# Editing a minibinder against a mosquito decarboxylase

The target was 2-oxo-4-hydroxy-4-carboxy-5-ureidoimidazoline decarboxylase from Culicoidea.

Target sequence: MRPKLSLQQLNELSSAEFHKTFENVIECWPEAAIFCSALMPFKSFATLIAAFQNYLDRLPSETKLKILRLYPDLAGKMLDTNELSEDSSIEHASAGLDNLSAEDKKKLTELNESYKTKFGFPFVVCVREASKFEVILRSVSERIHNNVDQELETALGEVKKICRLRILQLVDNL

Starting minibinder: VRRRERDAAVRRLARQLEEYQRAGDPYGIMDVMFELLRLFPSSEDLREALEESDSEVLRQFARRLYGA

The two are predicted to dock like this:
């Protein structure tokens, strides 16, 4: 792991160093780091995080959609990885969990494709824990029923959570 | 006509930017940046407009944003 920045070290970065350091806290969207560099010095890591989140809130809807489309299809990737993991399925089959998991995988696959078709961007959720599959399945099952405007803002809220976690990996938030 | 109106808006925004920088108001600075982006819709257009501005405040701002 690279050394984390103290608040003082953060505020001593050149603009170019800031841009490079924070270029991917919003997925593949380095313009956010360019805009937020204009706000140095930051009084706290909370104000740094708030600057990136406020930037996202101010974007026109078309730009919010462009950003969402840059995020990985985590549900699709997780389904592919789990299928590869279940090629060594002897351990899972012996527990009887594969039947429930396989049926839930079919549900998630169908919901994920329907979600992407309805909203035009991948399902984005900030996931932290070992129960990722159940959280994602429940969350997409609920969120697919949102109207387009509601889901744009809900998904942007998840981007804000991911952005915060990525920033916290870069800074020493003692 | 539109150029004259845009030049007047840019002068107003340069004055506002200086005031927000002096006050340490990051949300005011961001408001100015988004208004400038409305006037210069791409990042390349905005960078060029700031770097070539008659306003020293905006030229210094461009150096701060884009660094050399």
């Amino acid at each position: 792991m690279r050394p984390k920045l103290s608040l003082q070290q953060l505020n001593e970065l050149s603009s170019a160093e800031f841009h490079k350091t924070f270029e991917n806290v919003i997925e593949c969207w380095p313009e956010a780091a360019i805009f937020c560099s204009a706000l140095m010095p930051f009084k706290s890591f909370a104000t740094l995080i708030a600057a990136f989140q406020n930037y996202l809130d101010r974007l026109p809807s078309e730009t919010k959609l462009k950003i969402l489309r840059l995020y990985p299809d985590l549900a699709g990737k997780m389904l592919d990885t789990n299928e590869l993991s279940e090629d060594s399925s002897i351990e899972h089959a012996s527990a009887g969990l594969d039947n429930l998991s396989a049926e839930d995988k079919k549900k998630l696959t169908e919901l994920n494709e329907s979600y992407k078709t309805k909203f035009g961007f991948p399902f984005v959720v900030c996931v932290r824990e070992a129960s990722k599959f159940e959280v994602i399945l429940r969350s997409v099952s609920e969120r697919i029923h949102n109207n387009v405007d509601q889901e744009l803002e809900t998904a942007l809220g998840e981007v804000k959570k991911i952005c915060r976690l990525r920033i916290l990996q870069l800074v020493d938030n003692l | 006509v539109r150029r004259r109106e845009r030049d007047a808006a840019v002068r107003r925004l340069a004055r506002q930017l200086e005031e927000y920088q002096r006050a340490g108001d990051p949300y005011g600075i961001m408001d100015v940046m988004f208004e400038l982006l409305r006037l210069f819709p791409s990042s390349e257009d905005l960078r060029e407009a700031l770097e070539e501005s008659d306003s020293e405040v905006l030229r210094q701002f461009a150096r701060r944003l884009y660094g050399a």

All structures and outcomes here were computed from a model, and, however plausible, none was checked by measurement.

## I29L/M30A/F34G/L65I

I29L/M30A/F34G/L65I was a far poorer predicted binder than the starting design, our baseline. In the binder's second helix, I29 and M30 had rested on target L39, and F34 against target F35, Y55, R58 and L59. Binder L65, in the fourth helix, had met target I34 and A38. The variant could not be placed reliably. Alanine and glycine remove much hydrophobic surface, a plausible cause, though no edit was tested alone.

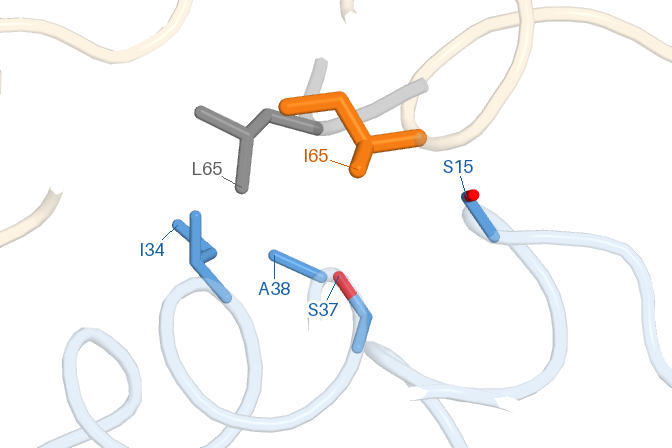
Binder edit L65I is shown with the old side chain gray, the new one orange, and target S15, I34, S37 and A38 blue. Only one of the repeated predictions is pictured each time, with dashes for its possible hydrogen bonds; the text follows the consensus of the predictions, so the two can differ.

## I29V/M33E/F61I/L65Q

With I29V/M33E/F61I/L65Q, predicted binding was greatly reduced. Binder M33, F61 and L65 had surrounded target A38, with I29 on neighboring target L39, and no dependable complex remained. Glutamate and glutamine are costly to bury without polar partners, so they probably suited this nonpolar patch badly.

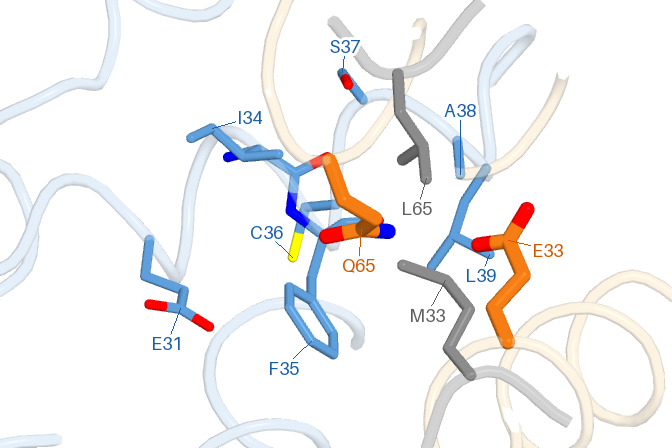
Binder edits L65Q and M33E are overlaid on the baseline pose near target I34, F35 and A38.

## Y27N/F34D/R64G/L65I

The calculation strongly disfavored Y27N/F34D/R64G/L65I. Binder Y27 had leaned on target N54, and binder R64 had hydrogen-bonded to the target backbone at A38 and M40. With no trustworthy structure to inspect, we can only suspect the charge replacing binder F34, or the flexible glycine in the fourth helix.

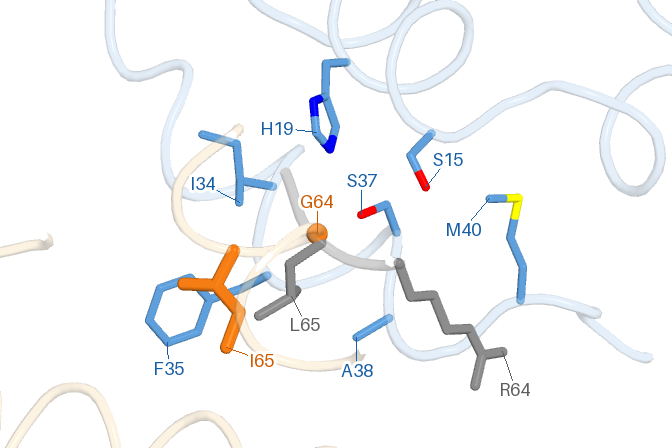
Binder edits R64G and L65I are laid onto the baseline pose beside target I34, A38 and M40.

## D31Y/F34S

D31Y/F34S came out far behind in the prediction. Binder D31 had formed a salt bridge with target R58, which the ring of binder F34 also touched. Removing both charge and ring left the binder's placement uncertain, perhaps because a small, polar serine cannot cover target F35, Y55 and L59.

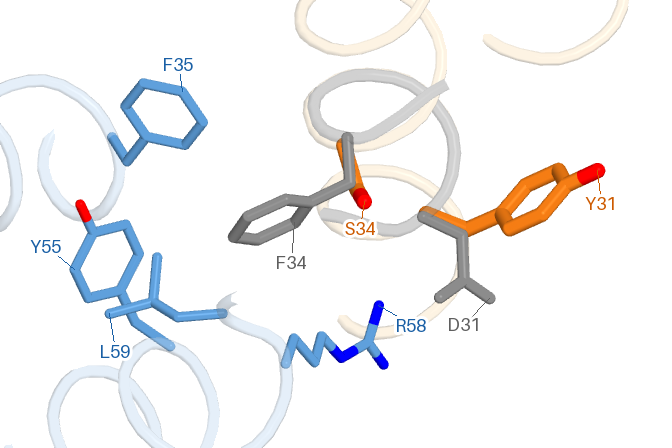
Binder edits F34S and D31Y are superimposed on the baseline pose with target F35, Y55, R58 and L59.

## Q21R/R64D

Q21R/R64D was a better predicted binder and became the baseline. Binder position 21, in the first helix, had no lasting target contact before or after. Binder D64 kept a main-chain hydrogen bond to target S15 but lost arginine's bonds to target A38 and M40. Binder M30 gained target F35 while leaving L39 and Y55. These contacts did not explain the improvement.

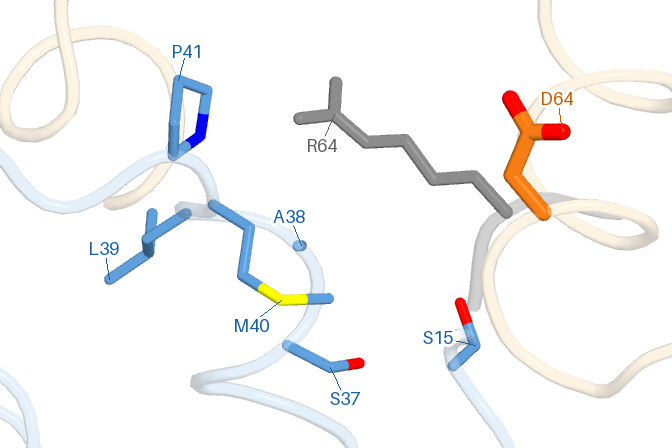
Binder edit R64D appears with target S15, A38 and M40.

## L37Q/F61L/D64R

L37Q/F61L/D64R came out ahead in the prediction and was carried forward. Binder Q37 and L61 only grazed target F35 and A38, respectively, where their predecessors had made firmer contact. The restored binder R64 hydrogen-bonded to the target backbone at S37, A38 and M40, and through its own backbone to target H19 and S37. Binder R21 now reached the backbone of target A38 too. Arginine is a good donor to exposed carbonyls, which may have helped, but the three edits could not be separated.

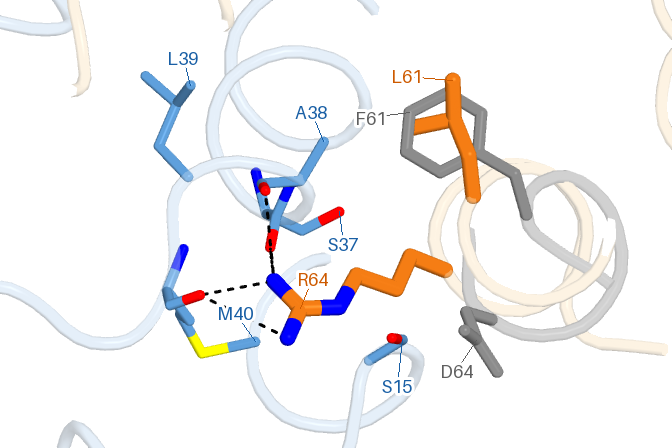
Binder edits D64R and F61L are shown beside target S37, A38 and M40.

## R21I/A23Y/R64L/L65V

Predicted binding fell sharply with R21I/A23Y/R64L/L65V. In the binder's first helix, neither I21 nor Y23 held a target contact. Binder L64 still touched target A38 but lost arginine's hydrogen bonds, and binder V65 met target A38 instead of I34. Hydrocarbon side chains cannot donate to carbonyls, so losing both arginines may have been costly.

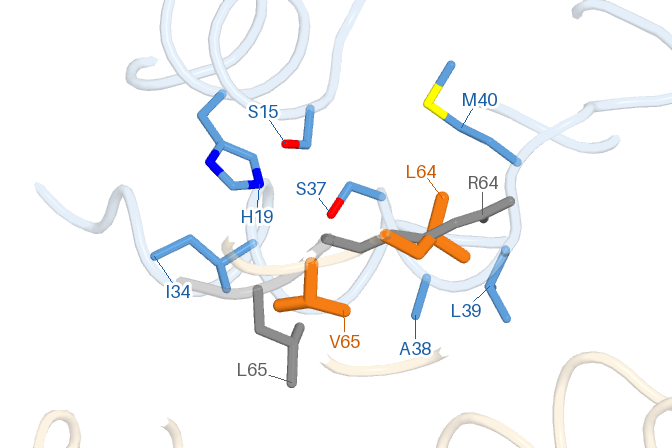
Binder edits R64L and L65V appear with target H19, I34, A38 and M40.

## M30Y/R64Y

M30Y/R64Y gave a much poorer predicted binder. Binder Y30 kept methionine's partners, added target C36 and hydrogen-bonded to the backbone of target A51. Binder Y64 lay against target S37 and A38 but lost arginine's bonds to the target backbone. That loss may have outweighed the gains, or the rigid ring at 30 may have fitted less comfortably than methionine.

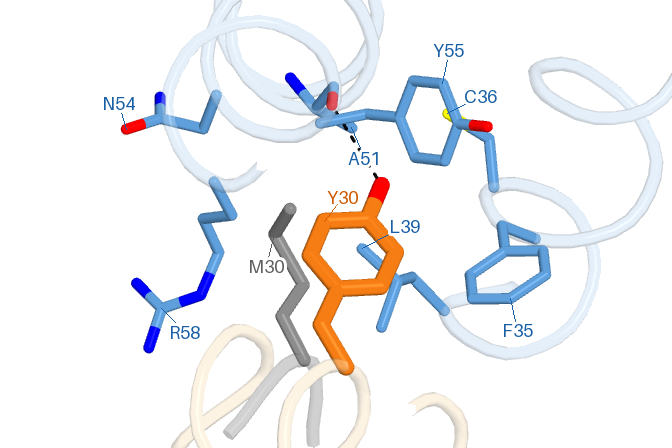
Binder edit M30Y is shown among target F35, C36, L39, A51 and Y55.

## G24I/F34I

G24I/F34I was disfavored by the calculation. Binder G24, in a loop, had brushed target K43, and isoleucine found no steady partner there. At binder position 34, isoleucine retained target F35, Y55 and R58 but lost L59. Shorter reach could explain the result, as could a loop that needed glycine's flexibility.

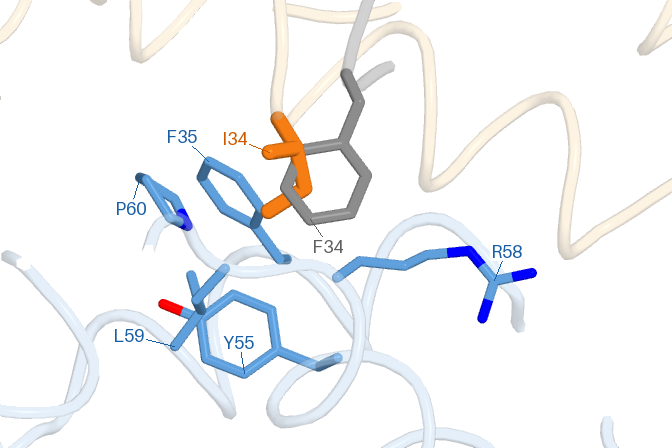
Binder edit F34I appears beside target F35, Y55, R58 and L59.

## A23S/Q37N/L65S

The prediction put A23S/Q37N/L65S far behind the baseline. Binder S23 made no sustained contact, and binder N37 settled against target F35. Binder S65 exchanged leucine's nonpolar contact with target I34 for hydrogen bonds to the target backbone at I34 and A38, while binder R64 lost its bonds to that backbone at S37 and A38. The new polar contacts apparently did not repay those losses.

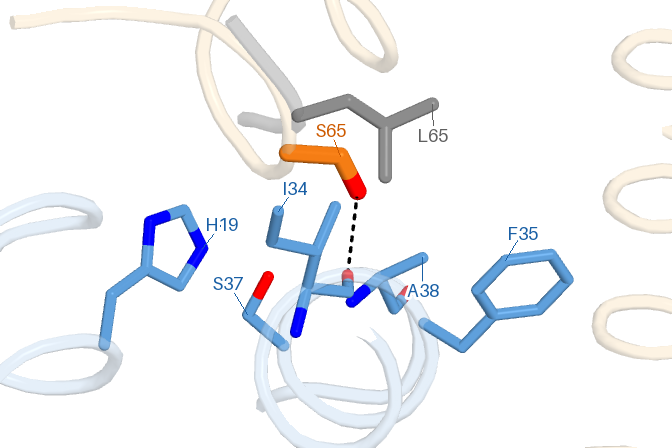
Binder edit L65S is shown with target I34, S37 and A38.

## Y27H/F34Y/R64N/L65I

Y27H/F34Y/R64N/L65I greatly reduced predicted binding. Binder H27 let go of target N54. Binder Y34 hydrogen-bonded to the backbone of target Y55 but no longer nestled against that residue or target L59. Binder N64 lacked arginine's bonds to target A38 and M40, and binder I65 shifted from target I34 to A38. Even an added hydroxyl may have disturbed the fit at binder position 34, although the other edits clouded that reading.

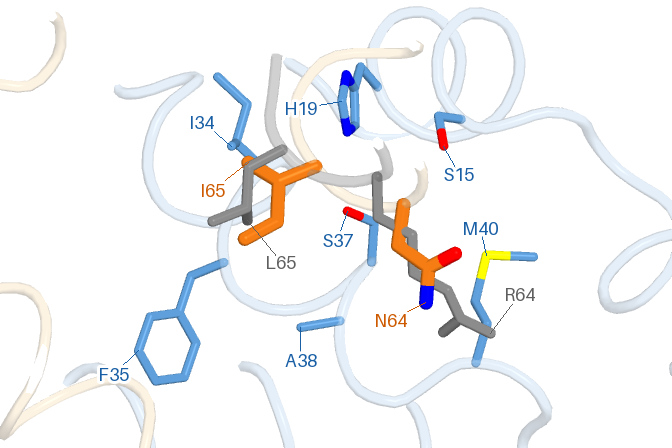
Binder edits R64N and L65I appear near target S15, H19, I34 and A38.

## I29Q/R64Q/L65S

I29Q/R64Q/L65S was a poorer predicted binder. Binder Q29 stayed against target L39, and binder Q64 kept a bond to the target backbone at A38, though not at S37 or M40. Binder S65 only skimmed target H19 and I34. Glutamine seemed a partial substitute for arginine, while serine offered little of leucine's nonpolar surface.

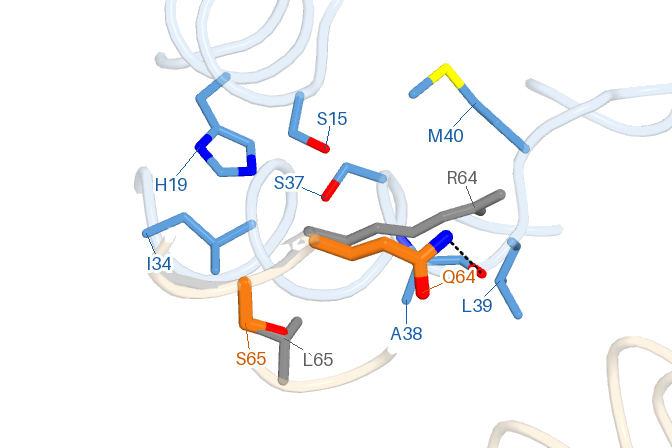
Binder edits R64Q and L65S are shown with target H19, I34, A38 and M40.

## R21A/I29A/D31N/Q37R

R21A/I29A/D31N/Q37R was heavily disfavored by the calculation. The edits removed binder R21's reach to target A38, shortened the side chain on target L39, neutralized the partner of target R58 and put a charge near target F35. No convincing arrangement emerged, so any of these could have contributed.

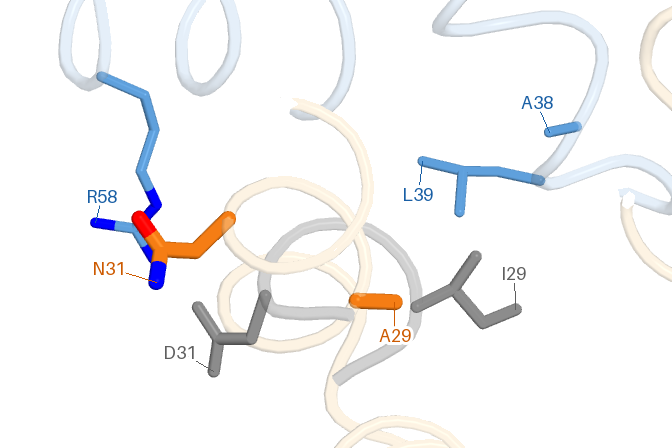
Binder edits D31N and I29A appear with target A38, L39 and R58.

## R21W/D31W/M33Y/R64W

For R21W/D31W/M33Y/R64W, predicted binding dropped steeply. Large aromatics replaced both arginines that had bonded to the target backbone, the aspartate paired with target R58, and the methionine on target F35 and A38. The model could not settle on a complex, plausibly because of crowding and lost polar contacts.

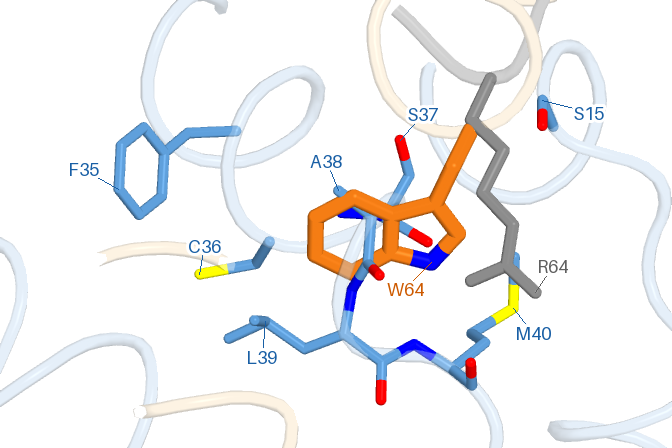
Binder edit R64W is overlaid on the baseline pose near target S37, A38 and M40.

## F34L/R63N/R64N

F34L/R63N/R64N finished far behind in the prediction. Binder L34 kept target F35 and R58 but lost Y55 and L59, suggesting that hydrophobicity without the ring's shape was insufficient. Binder position 63 remained marginal to target S15. Binder N64 gave up arginine's bonds to the target backbone, and binder R21 lost its bond as well, offering another possible cause.

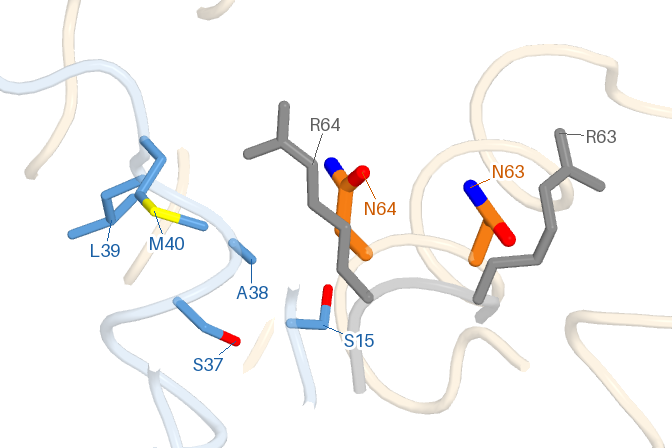
Binder edits R64N and R63N are shown beside target S15, S37, A38 and M40.

## A9R/I29V/F34T/L65F

A9R/I29V/F34T/L65F made a far poorer predicted binder. Binder A9, in the first helix, had no regular target partner, whereas the other three positions had all made nonpolar contacts. The variant's docking was too uncertain to interpret, but replacing binder F34 with small, polar threonine was a likely liability.

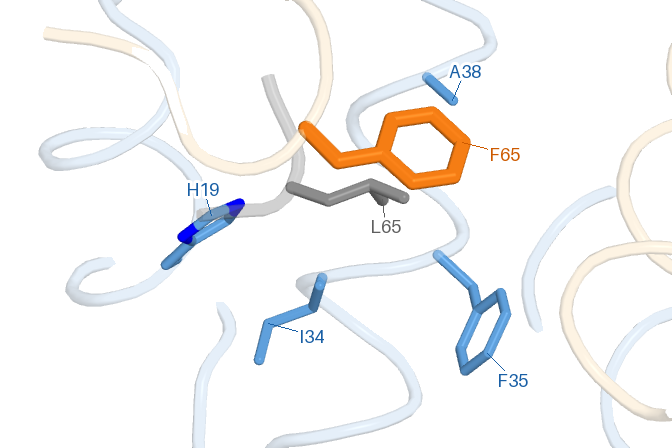
Binder edit L65F appears with target H19, I34, F35 and A38.

## P26L/Y27D/D31S/M33V

Predicted binding improved with P26L/Y27D/D31S/M33V, which became the baseline. All four edits lay in the binder's second helix. Where proline had made only glancing contact, binder L26 sat against target L39 and F42. Binder D27 largely released target N54, binder S31 replaced the salt bridge to target R58 with a hydrogen bond, and binder V33 kept target F35 but lost A38. Wider hydrophobic coverage may have outweighed those concessions, though leucine was never tested alone.

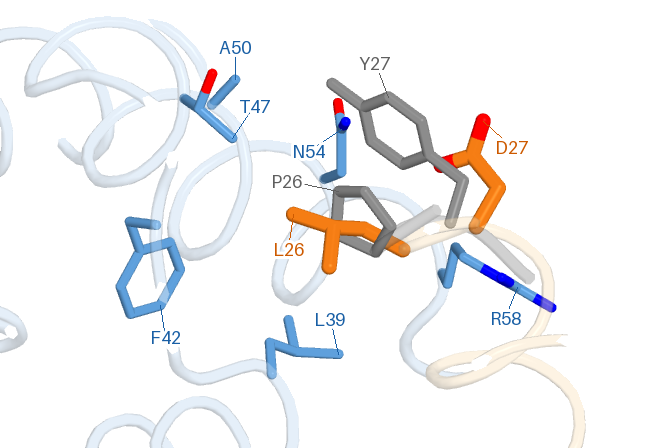
Binder edits Y27D and P26L are shown with target L39, F42, N54 and R58.

## R21E/I29M/F34K

The calculation placed R21E/I29M/F34K far behind the baseline. Binder I29 had touched target L39, but no credible complex showed how methionine fared. Glutamate could not donate arginine's hydrogen bond to target A38, and lysine presumably brought an unwelcome charge among target F35, Y55 and L59, next to the positive R58.

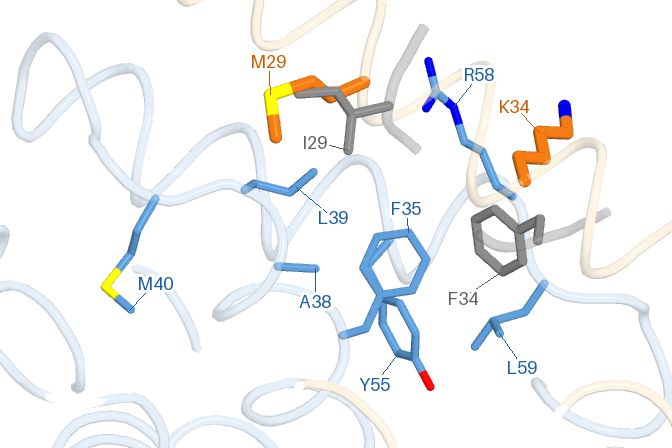
Binder edits F34K and I29M appear among target F35, L39, Y55, R58 and L59.

## Q21R/P26L/Y27D/D31S/M33V/L37Q/F61L

The best design carried these seven net edits, with binder R64 changed and then restored. It was a far better predicted binder than the start, and its interface was modelled with confidence.

Final sequence: VRRRERDAAVRRLARQLEEYRRAGDLDGIMSVVFELQRLFPSSEDLREALEESDSEVLRQLARRLYGA

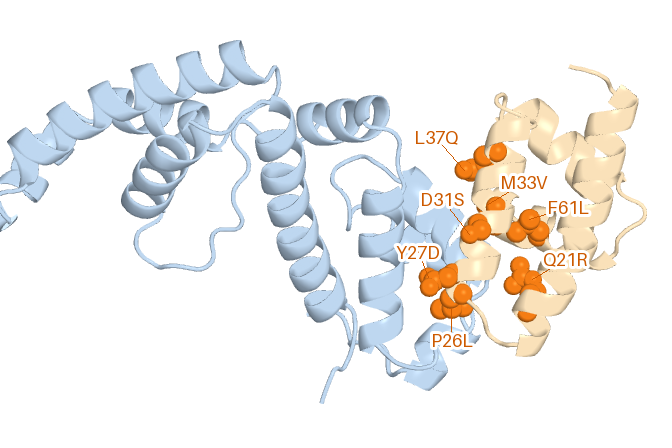
The whole final complex shows the target in pale blue and the binder in pale orange, with side chains that differ from the start as orange spheres.

So what did this target want? The predictions favored a hydrophobic face on the binder's second helix. Binder F34 lay against target F35, Y55, R58 and L59, and flexible binder M30 spanned target F35, L39, N54, Y55 and R58. Aliphatic binder residues L26, I29 and V33 together covered target F42, L39 and F35, while binder L65 reached target I34 from the fourth helix.

Beside that face, the predictions favored arginines at binder positions 21 and 64, donating hydrogen bonds to the target backbone around A38. The preference at 64 was not absolute, since one improved design carried aspartate. The salt bridge to target R58 was also dispensable in a design with serine at binder position 31.

The changes to avoid, by these predictions, were replacing binder F34, I29 or L65, especially with small or polar residues, and swapping the interface arginines for bulky hydrophobics. Every design that did so fell behind, although always with other edits alongside.